The target is a bacterial DUF4440 domain-containing protein.

Target sequence: MLSSGSMEDRLLIRELVDSYNDAVMRFDGDAWSSNWAEDAVWNLPGAGEIAGREAILTVWQGAMSAFSFVGFFASAGPIVVNGESATGTWYQQEFLHGKDGGKRAVTGRYQDAYTKTDGRWYFQRRDYEVLHAEVTEPA

Starting minibinder sequence: MSYKEEVKELLKEGKKLVDNTDFPKGTGEENKKMIMGIVFAKFKKILKKASKEGDEEEEEELRELFEEIMEDVIEKIEKKMK

Predicted structure:
């Protein structure tokens, strides 16, 4: 499937995902959470659905507290815009260094829904799937 | 159900999450912190509801109860990690 809809909206959605990933790499919870709609849903393997921006940030802060370094990159699949709603697919490459010395490289996939409010796009929903992981245990 | 009873139910929910979660080397600490975050996020929702009713003494009691519950959840996680 090819991307479709307004080129401006597709660019803004790419910038939303870039902002999200940049905030992860800076451990910046306020910036990271501002990318989510107030009533958003984050669906993670194992953890299930986490509903609401405040809860999403709380869970994210917990998870991030385990790491000393995070490399967090994404490549877009199709982005489809339909007025003030959109969907997108993103492939994540993650490099995670635990404070315990463990390391993990993950290839994942997000299936996203976005909503536009007052000219700005937000994550309405992100569903994550791990496609592959390589784990190095602490020494 | 009272707010205290809602907070007490978080212990059961937290233990269920722990039972359904693996903690292998390399990912165990992240999973531990994530469960703690989920249980804490649920507590914050309860506290927000209680705070709208304006009783600061009840809010403090709920926080104290939650600290005990989180300690129990963490203890269960750490036993499973060993």
């Amino acid at each position: 499937m090819l991307s479709s809809g307004s080129m401006e909206d597709r660019l803004l959605i790419r910038e939303l995902v870039d902002s999200y990933n940049d905030a992860v790499m800076r451990f910046d919870g306020d910036a990271w959470s501002s990318n989510w709609a107030e009533d958003a849903v984050w669906n993670l393997p194992g953890a299930g659905e986490i509903a609401g921006r405040e809860a999403i940030l709380t869970v994210w802060q917990g998870a991030m507290s385990a790491f000393s370094f995070v490399g967090f990159f994404a490549s877009a699949g199709p982005i489809v815009v339909n007025g003030e709603s959109a969907t997108g697919t993103w492939y994540q490459q993650e490099f995670l260094h635990g404070k315990d010395g463990g390391k993990r490289a993950v290839t994942g996939r997000y299936q996203d829904a976005y909503t536009k409010t007052d000219g700005r796009w937000y994550f309405q929903r992100r569903d994550y799937e791990v496609l592959h992981a390589e784990v190095t245990e602490p020494a | 159900m009272s707010y205290k009873e809602e907070v007490k139910e978080l212990l059961k929910e937290g233990k269920k999450l722990v039972d359904n979660t693996d903690f292998p080397k390399g990912t165990g600490e992240e999973n531990k912190k994530m469960i703690m975050g989920i249980v804490f996020a649920k507590f914050k929702k309860i506290l927000k509801k209680a705070s709208k009713e304006g009783d600061e003494e009840e809010e403090e009691e709920l926080r104290e109860l939650f600290e005990e519950i989180m300690e129990d959840v963490i203890e269960k996680i750490e036993k499973k990690m060993k």

All structures and changes in binding described here are computed predictions, with nothing measured in the lab.

## Variant 1: position 34

The first change is M to Y at position 34, in the binder's second helix, where methionine rests against the target's L44. Once this change is made, the predicted interaction is severely undermined, and the starting design remains the parent sequence. The variant cannot be placed reliably on the target, so it offers no contacts to interpret. A plausible explanation is that the site accommodates a flexible methionine but lacks room for a rigid aromatic ring.

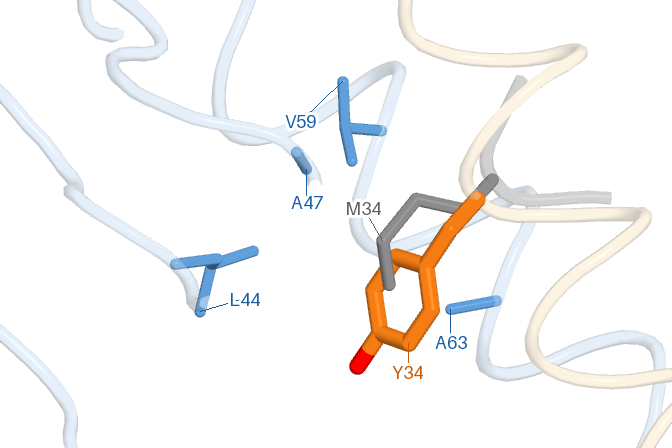
M to Y at binder position 34, with the old side chain in gray, the new one in orange and target residues L44, A47, V59 and A63 in blue. Only one of the repeated predictions is pictured each time, with dashes for its possible hydrogen bonds; a bond that most other predictions lack is treated as absent in the text.

## Variant 2: position 34

The same methionine, beside the target's L44, now undergoes the change M to L at position 34. Given leucine, the binder is expected to bind better, and this variant becomes the parent sequence.

L34 only grazes the target's L44, V59 and A63. Elsewhere, binder T27 gains contact with target V135, and binder K33 shifts from target G62 to A66. Leucine is hydrophobic like methionine but shorter, so the benefit may come from letting the surrounding binder settle differently.

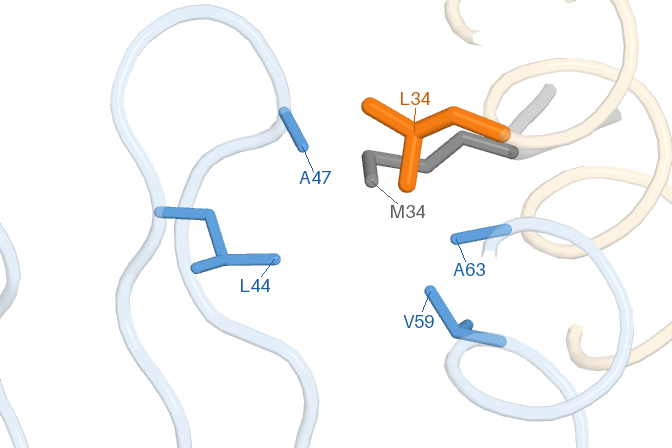
M to L at binder position 34, with target residues L44, A47, V59 and A63.

## Variant 3: position 30

Next comes E to Y at position 30, a helical turn away. The glutamate lies against the target's F67 and forms a salt bridge, a pairing of opposite charges, with its R104. In this variant, predicted recognition of the target is far better, and the change joins L34 in the parent sequence.

Y30 gives up the salt bridge, keeps the contact with F67 and reaches the target's A63, while binder L34 now meets target A47. An aromatic ring probably suits this nonpolar patch better than a carboxylate does. Exposed salt bridges often contribute little, because water competes for both charges.

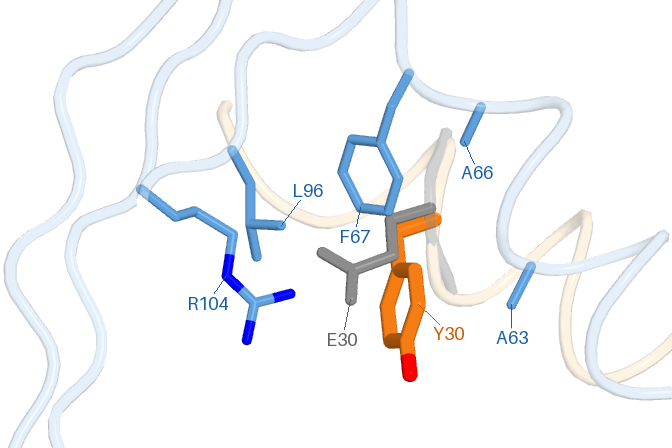
E to Y at binder position 30, with target residues A63, A66, F67, L96 and R104.

## Variant 4: position 29

The change E to L at position 29 replaces a glutamate that only brushes the target's A66 and D100. Predicted affinity improves over the parent sequence, so L29 is carried forward with Y30 and L34.

The leucine sits against the target's A66, K99 and D100. Even charged residues have nonpolar carbons, and lysine has a long stretch of them, which may give leucine a useful surface. Removing a negative charge beside D100 could also help.

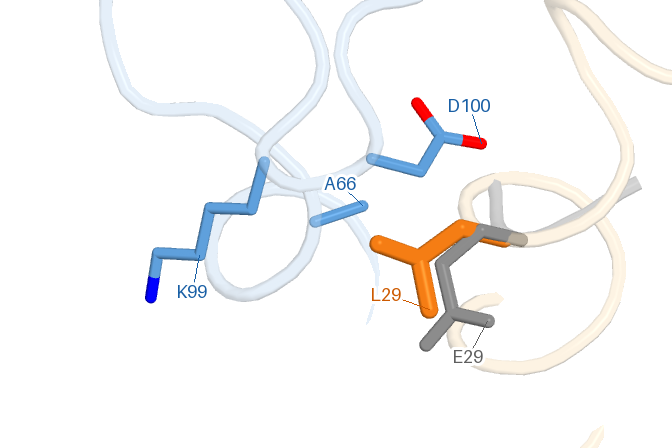
E to L at binder position 29, with target residues A66, K99 and D100.

## Variant 5: position 34

This variant makes the change L to I at position 34, where leucine contacts the target's A47. The prediction is that binding goes down, and leucine stays.

I34 touches the target's A63 instead of A47. The two side chains have the same size, but isoleucine branches right next to the backbone. Taken with the methionine and tyrosine results, this suggests that the site selects for shape as well as hydrophobicity.

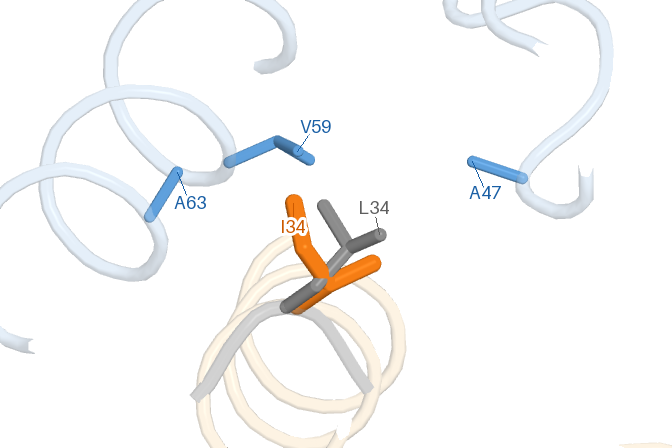
L to I at binder position 34, with target residues A47, V59 and A63.

## Variant 6: position 27

In the loop before the binder's second helix, T to E at position 27 replaces a threonine lying against the target's R104 and V135. Once the change is made, the modelled interaction is about as strong as in the parent sequence, which keeps threonine.

E27 forms a salt bridge with R104 and still touches V135. The cost of taking water away from the charges may cancel what their attraction provides.

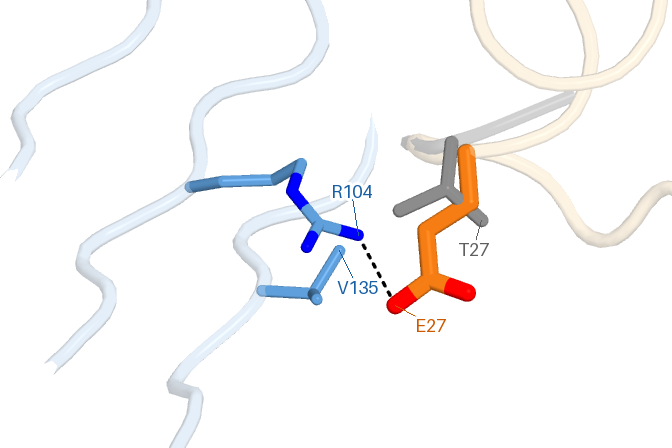
T to E at binder position 27, with target residues R104 and V135.

## Variant 7: position 41

Farther along the second helix, A to T at position 41 alters an alanine that faces A55 and T58 on a target helix. Given threonine here, the binder is predicted to bind far worse, and the change is dropped.

T41 touches the same target residues, but contacts disappear elsewhere: binder T27 leaves target V135, binder L29 leaves target K99, and binder K44 no longer nestles against target T58. The larger, branched side chain may act as a wedge between closely spaced helices. Threonine is also less favorable within a helix than alanine.

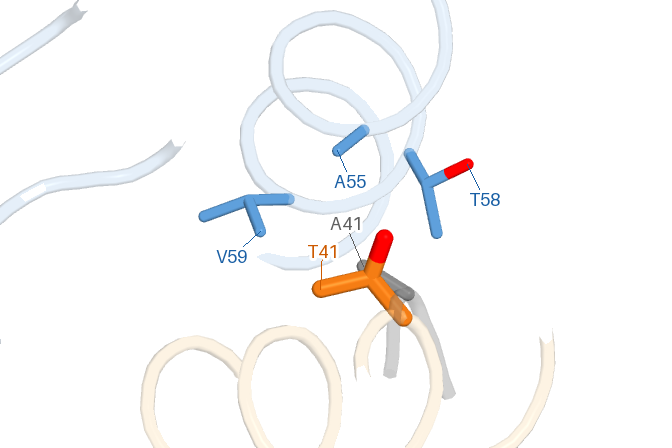
A to T at binder position 41, with target residues A55, T58 and V59.

## Variant 8: position 38

The change I to V at position 38 shortens a side chain that rests on the target's A47 and V59. In this variant, predicted recognition is essentially intact, and the parent sequence retains isoleucine.

V38 keeps both partners, and binder L34 gains contact with target G46. Valine has the same branching with one carbon fewer, which appears sufficient to cover this patch.

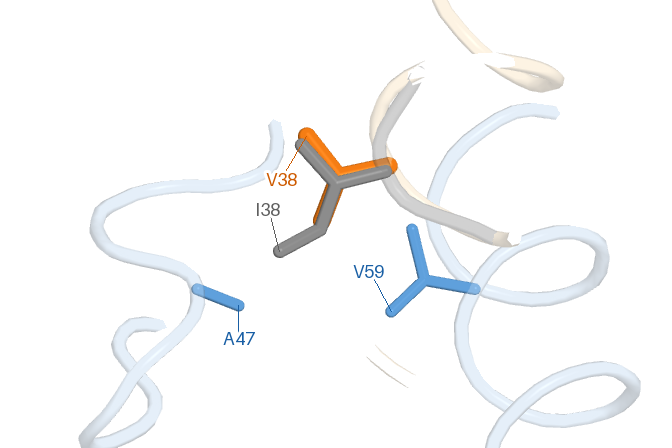
I to V at binder position 38, with target residues A47 and V59.

## Variant 9: position 27

Here the change is T to W at position 27, the loop threonine next to the target's R104 and V135. Computed affinity shows no real departure from the parent sequence, and tryptophan is not adopted.

W27 keeps those neighbors and adds target V106, while binder K25 reaches target P138. The loop seems to have room for a large ring, but covering more surface does not necessarily make a better fit.

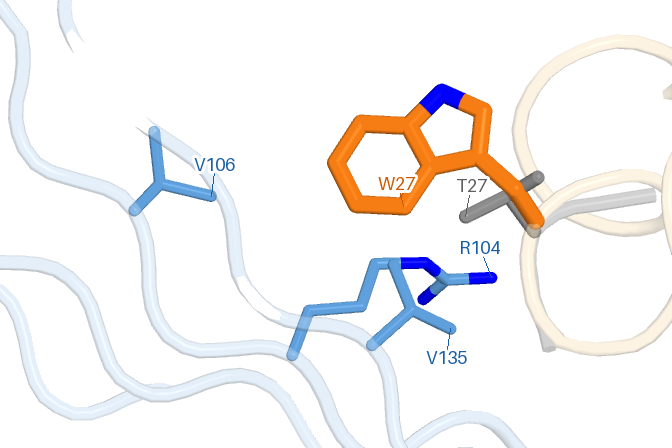
T to W at binder position 27, with target residues R104, V106 and V135.

## Variant 10: position 25

In the same loop, K to R at position 25 replaces a lysine that leans on the target's E137. The prediction is that binding stays flat, so lysine remains.

R25 touches the target's E137 and P138, forms a salt bridge with E137, and hydrogen-bonds to the backbone of P138 and A139. These residues end the target chain, where flexibility and exposure to water may limit the value of new polar bonds.

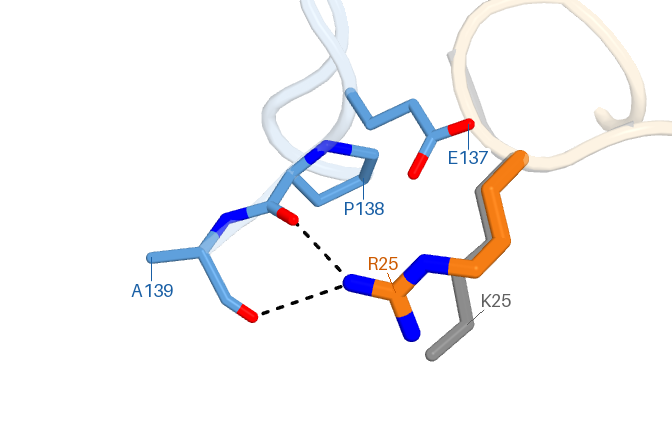
K to R at binder position 25, with target residues E137, P138 and A139.

## Variant 11: position 29

The change L to K at position 29 replaces the leucine lying against the target's A66, K99 and D100. Once it is made, the predicted interaction is greatly weakened, and leucine is kept.

K29 retains only D100, with no salt bridge, and binder K33 also loses target A66. The likely cost is lost nonpolar packing, perhaps compounded by repulsion from the target's K99. A nearby aspartate does not guarantee that a positive charge will help.

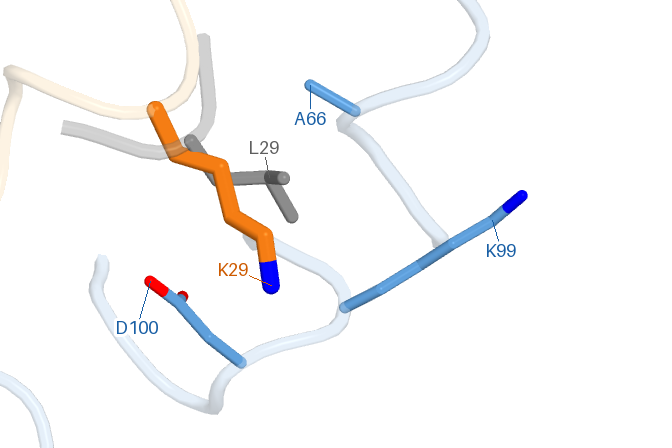
L to K at binder position 29, with target residues A66, K99 and D100.

## Variant 12: position 33

This variant carries K to Y at position 33, where the binder's lysine touches the target's A66. With tyrosine, the binder is expected to bind worse, so the parent sequence is unchanged.

Y33 also touches A66, and the contacts do not explain the decline. A bulky ring may simply be harder to accommodate here than a flexible chain.

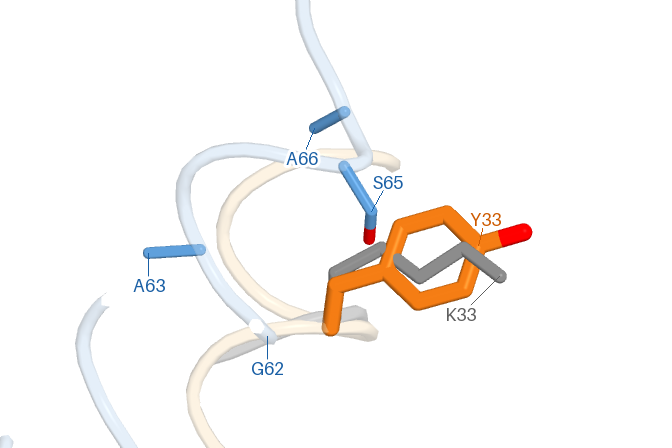
K to Y at binder position 33, with target residues G62, A63, S65 and A66.

## Variant 13: position 27

The change T to V at position 27 swaps a hydroxyl for a methyl group beside the target's R104 and V135. In this variant, modelled recognition is about the same, and threonine stays. V27 touches the same residues, suggesting that the threonine hydroxyl contributes little to the interface.

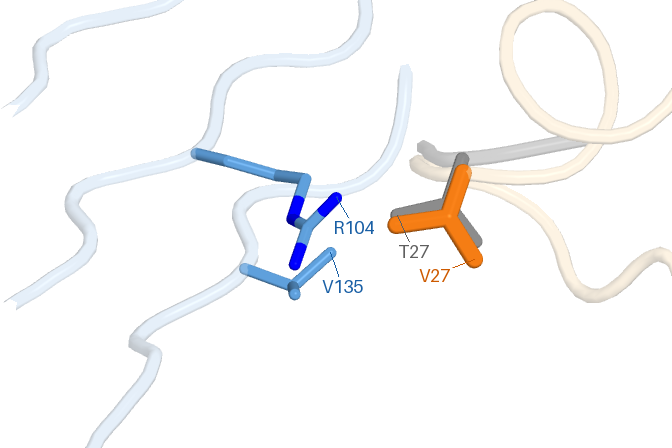
T to V at binder position 27, with target residues R104 and V135.

## Variant 14: position 15

In the binder's first helix, K to R at position 15 alters a residue with no consistent contact with the target. Predicted affinity is level with the parent sequence, and the change is left behind. Arginine makes no lasting contact either, as one might expect of a charge-preserving swap outside the interface.

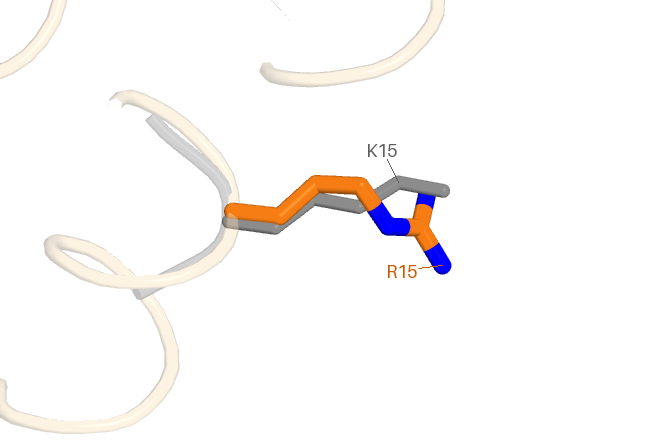
K to R at binder position 15, with no target residue near enough to be drawn.

## Variant 15: position 33

The change K to N at position 33 puts a short, neutral amide in place of the lysine touching the target's A66. The computed call is that binding is flat, and lysine is retained.

N33 meets target G62 and hydrogen-bonds to target S65. The binder's loop also rearranges its contacts: G26 forms a backbone-to-backbone hydrogen bond with target G102, while T27 touches G102 and bonds through its own backbone to target D100. However, binder K25 loses target E137, and binder T27 loses target V135. These gains and losses plausibly offset each other.

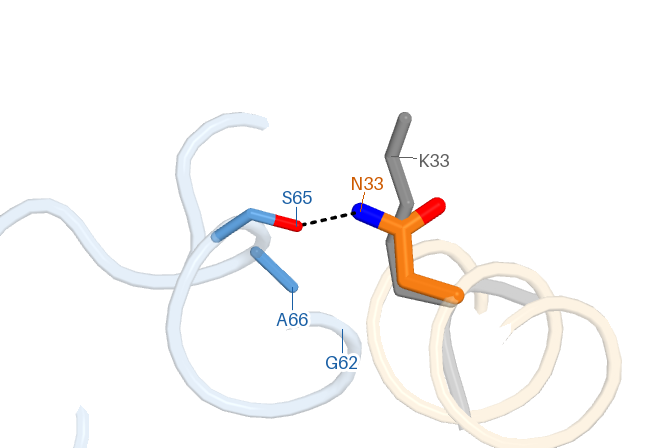
K to N at binder position 33, with target residues G62, S65 and A66.

## Variant 16: position 27

Next, T to M at position 27 places a longer, flexible side chain where threonine meets the target's R104 and V135. Once this change is made, the predicted interaction is preserved at about the same strength, and the parent sequence stands.

M27 keeps both partners, and binder Y30 picks up target A66. Charged, aromatic and aliphatic replacements all fare alike at position 27, so its side chain probably has little influence.

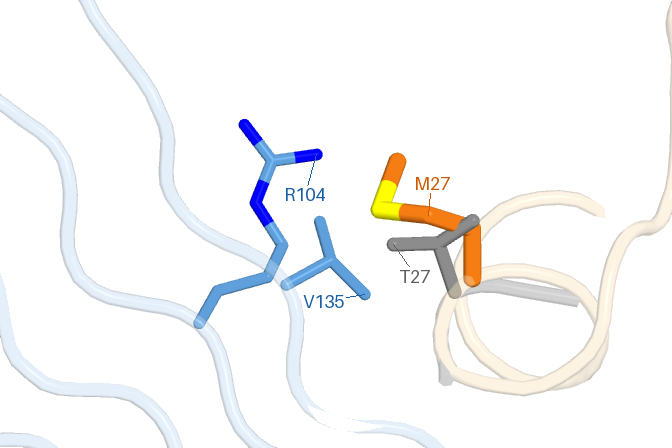
T to M at binder position 27, with target residues R104 and V135.

## Variant 17: position 29

The change L to Q at position 29 introduces a polar, uncharged residue where leucine contacts the target's A66, K99 and D100. Given glutamine, the binder is predicted to bind worse, and leucine stays.

Q29 touches only D100. Because glutamine falls short of leucine, as glutamate and lysine do, removing charge is probably not the whole benefit. Nonpolar packing against the target's A66 and K99 is the likelier common explanation.

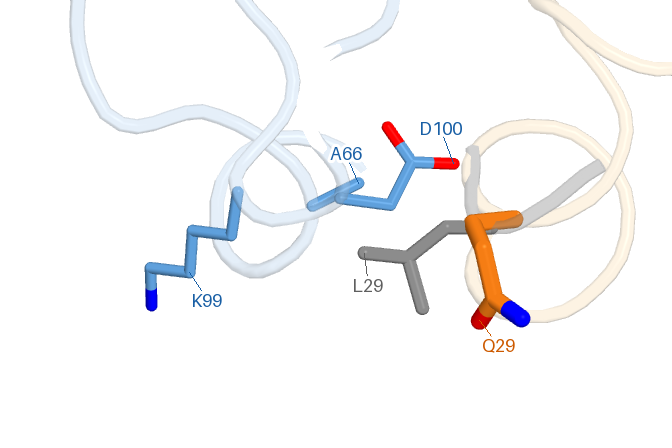
L to Q at binder position 29, with target residues A66, K99 and D100.

## The final design and the target's preferences

The best design is variant 4, which combines M to L at position 34, E to Y at position 30 and E to L at position 29. It is predicted to bind far better than the starting design, and its interface is modelled with confidence.

Final sequence: MSYKEEVKELLKEGKKLVDNTDFPKGTGLYNKKLIMGIVFAKFKKILKKASKEGDEEEEEELRELFEEIMEDVIEKIEKKMK

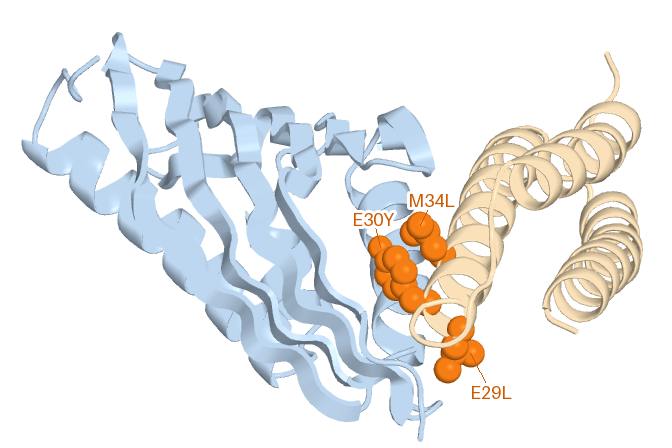
The whole final complex, with the target in pale blue, the binder in pale orange and the side chains that differ from the start as orange spheres.

The predictions favor a binder whose second helix presents a well-fitted, mostly nonpolar face to the target helix that includes A55 through A66. At binder position 29 they favor leucine, against target A66, K99 and D100. At position 30 they favor tyrosine, against target A63 and F67, even at the cost of a salt bridge. Position 34 does best with leucine near target A47, position 38 accepts isoleucine or valine against target A47 and V59, and position 41 favors a small alanine opposite target A55 and T58.

Binder F40 and K44 also contact target T58, the lysine with a hydrogen bond. Binder K45 bonds to the backbone of target A51, and binder K48 forms a salt bridge with target E54. No variant tests these positions, so their importance is unknown.

The predictions argue against polar or charged residues at binder position 29, tyrosine at 33 or 34, isoleucine at 34 and threonine at 41. Loop positions 25 and 27 tolerate every replacement tried, but extra contacts there bring no predicted gain. The predicted improvements come from matching side-chain size, shape and hydrophobicity to the target along the binder's second helix.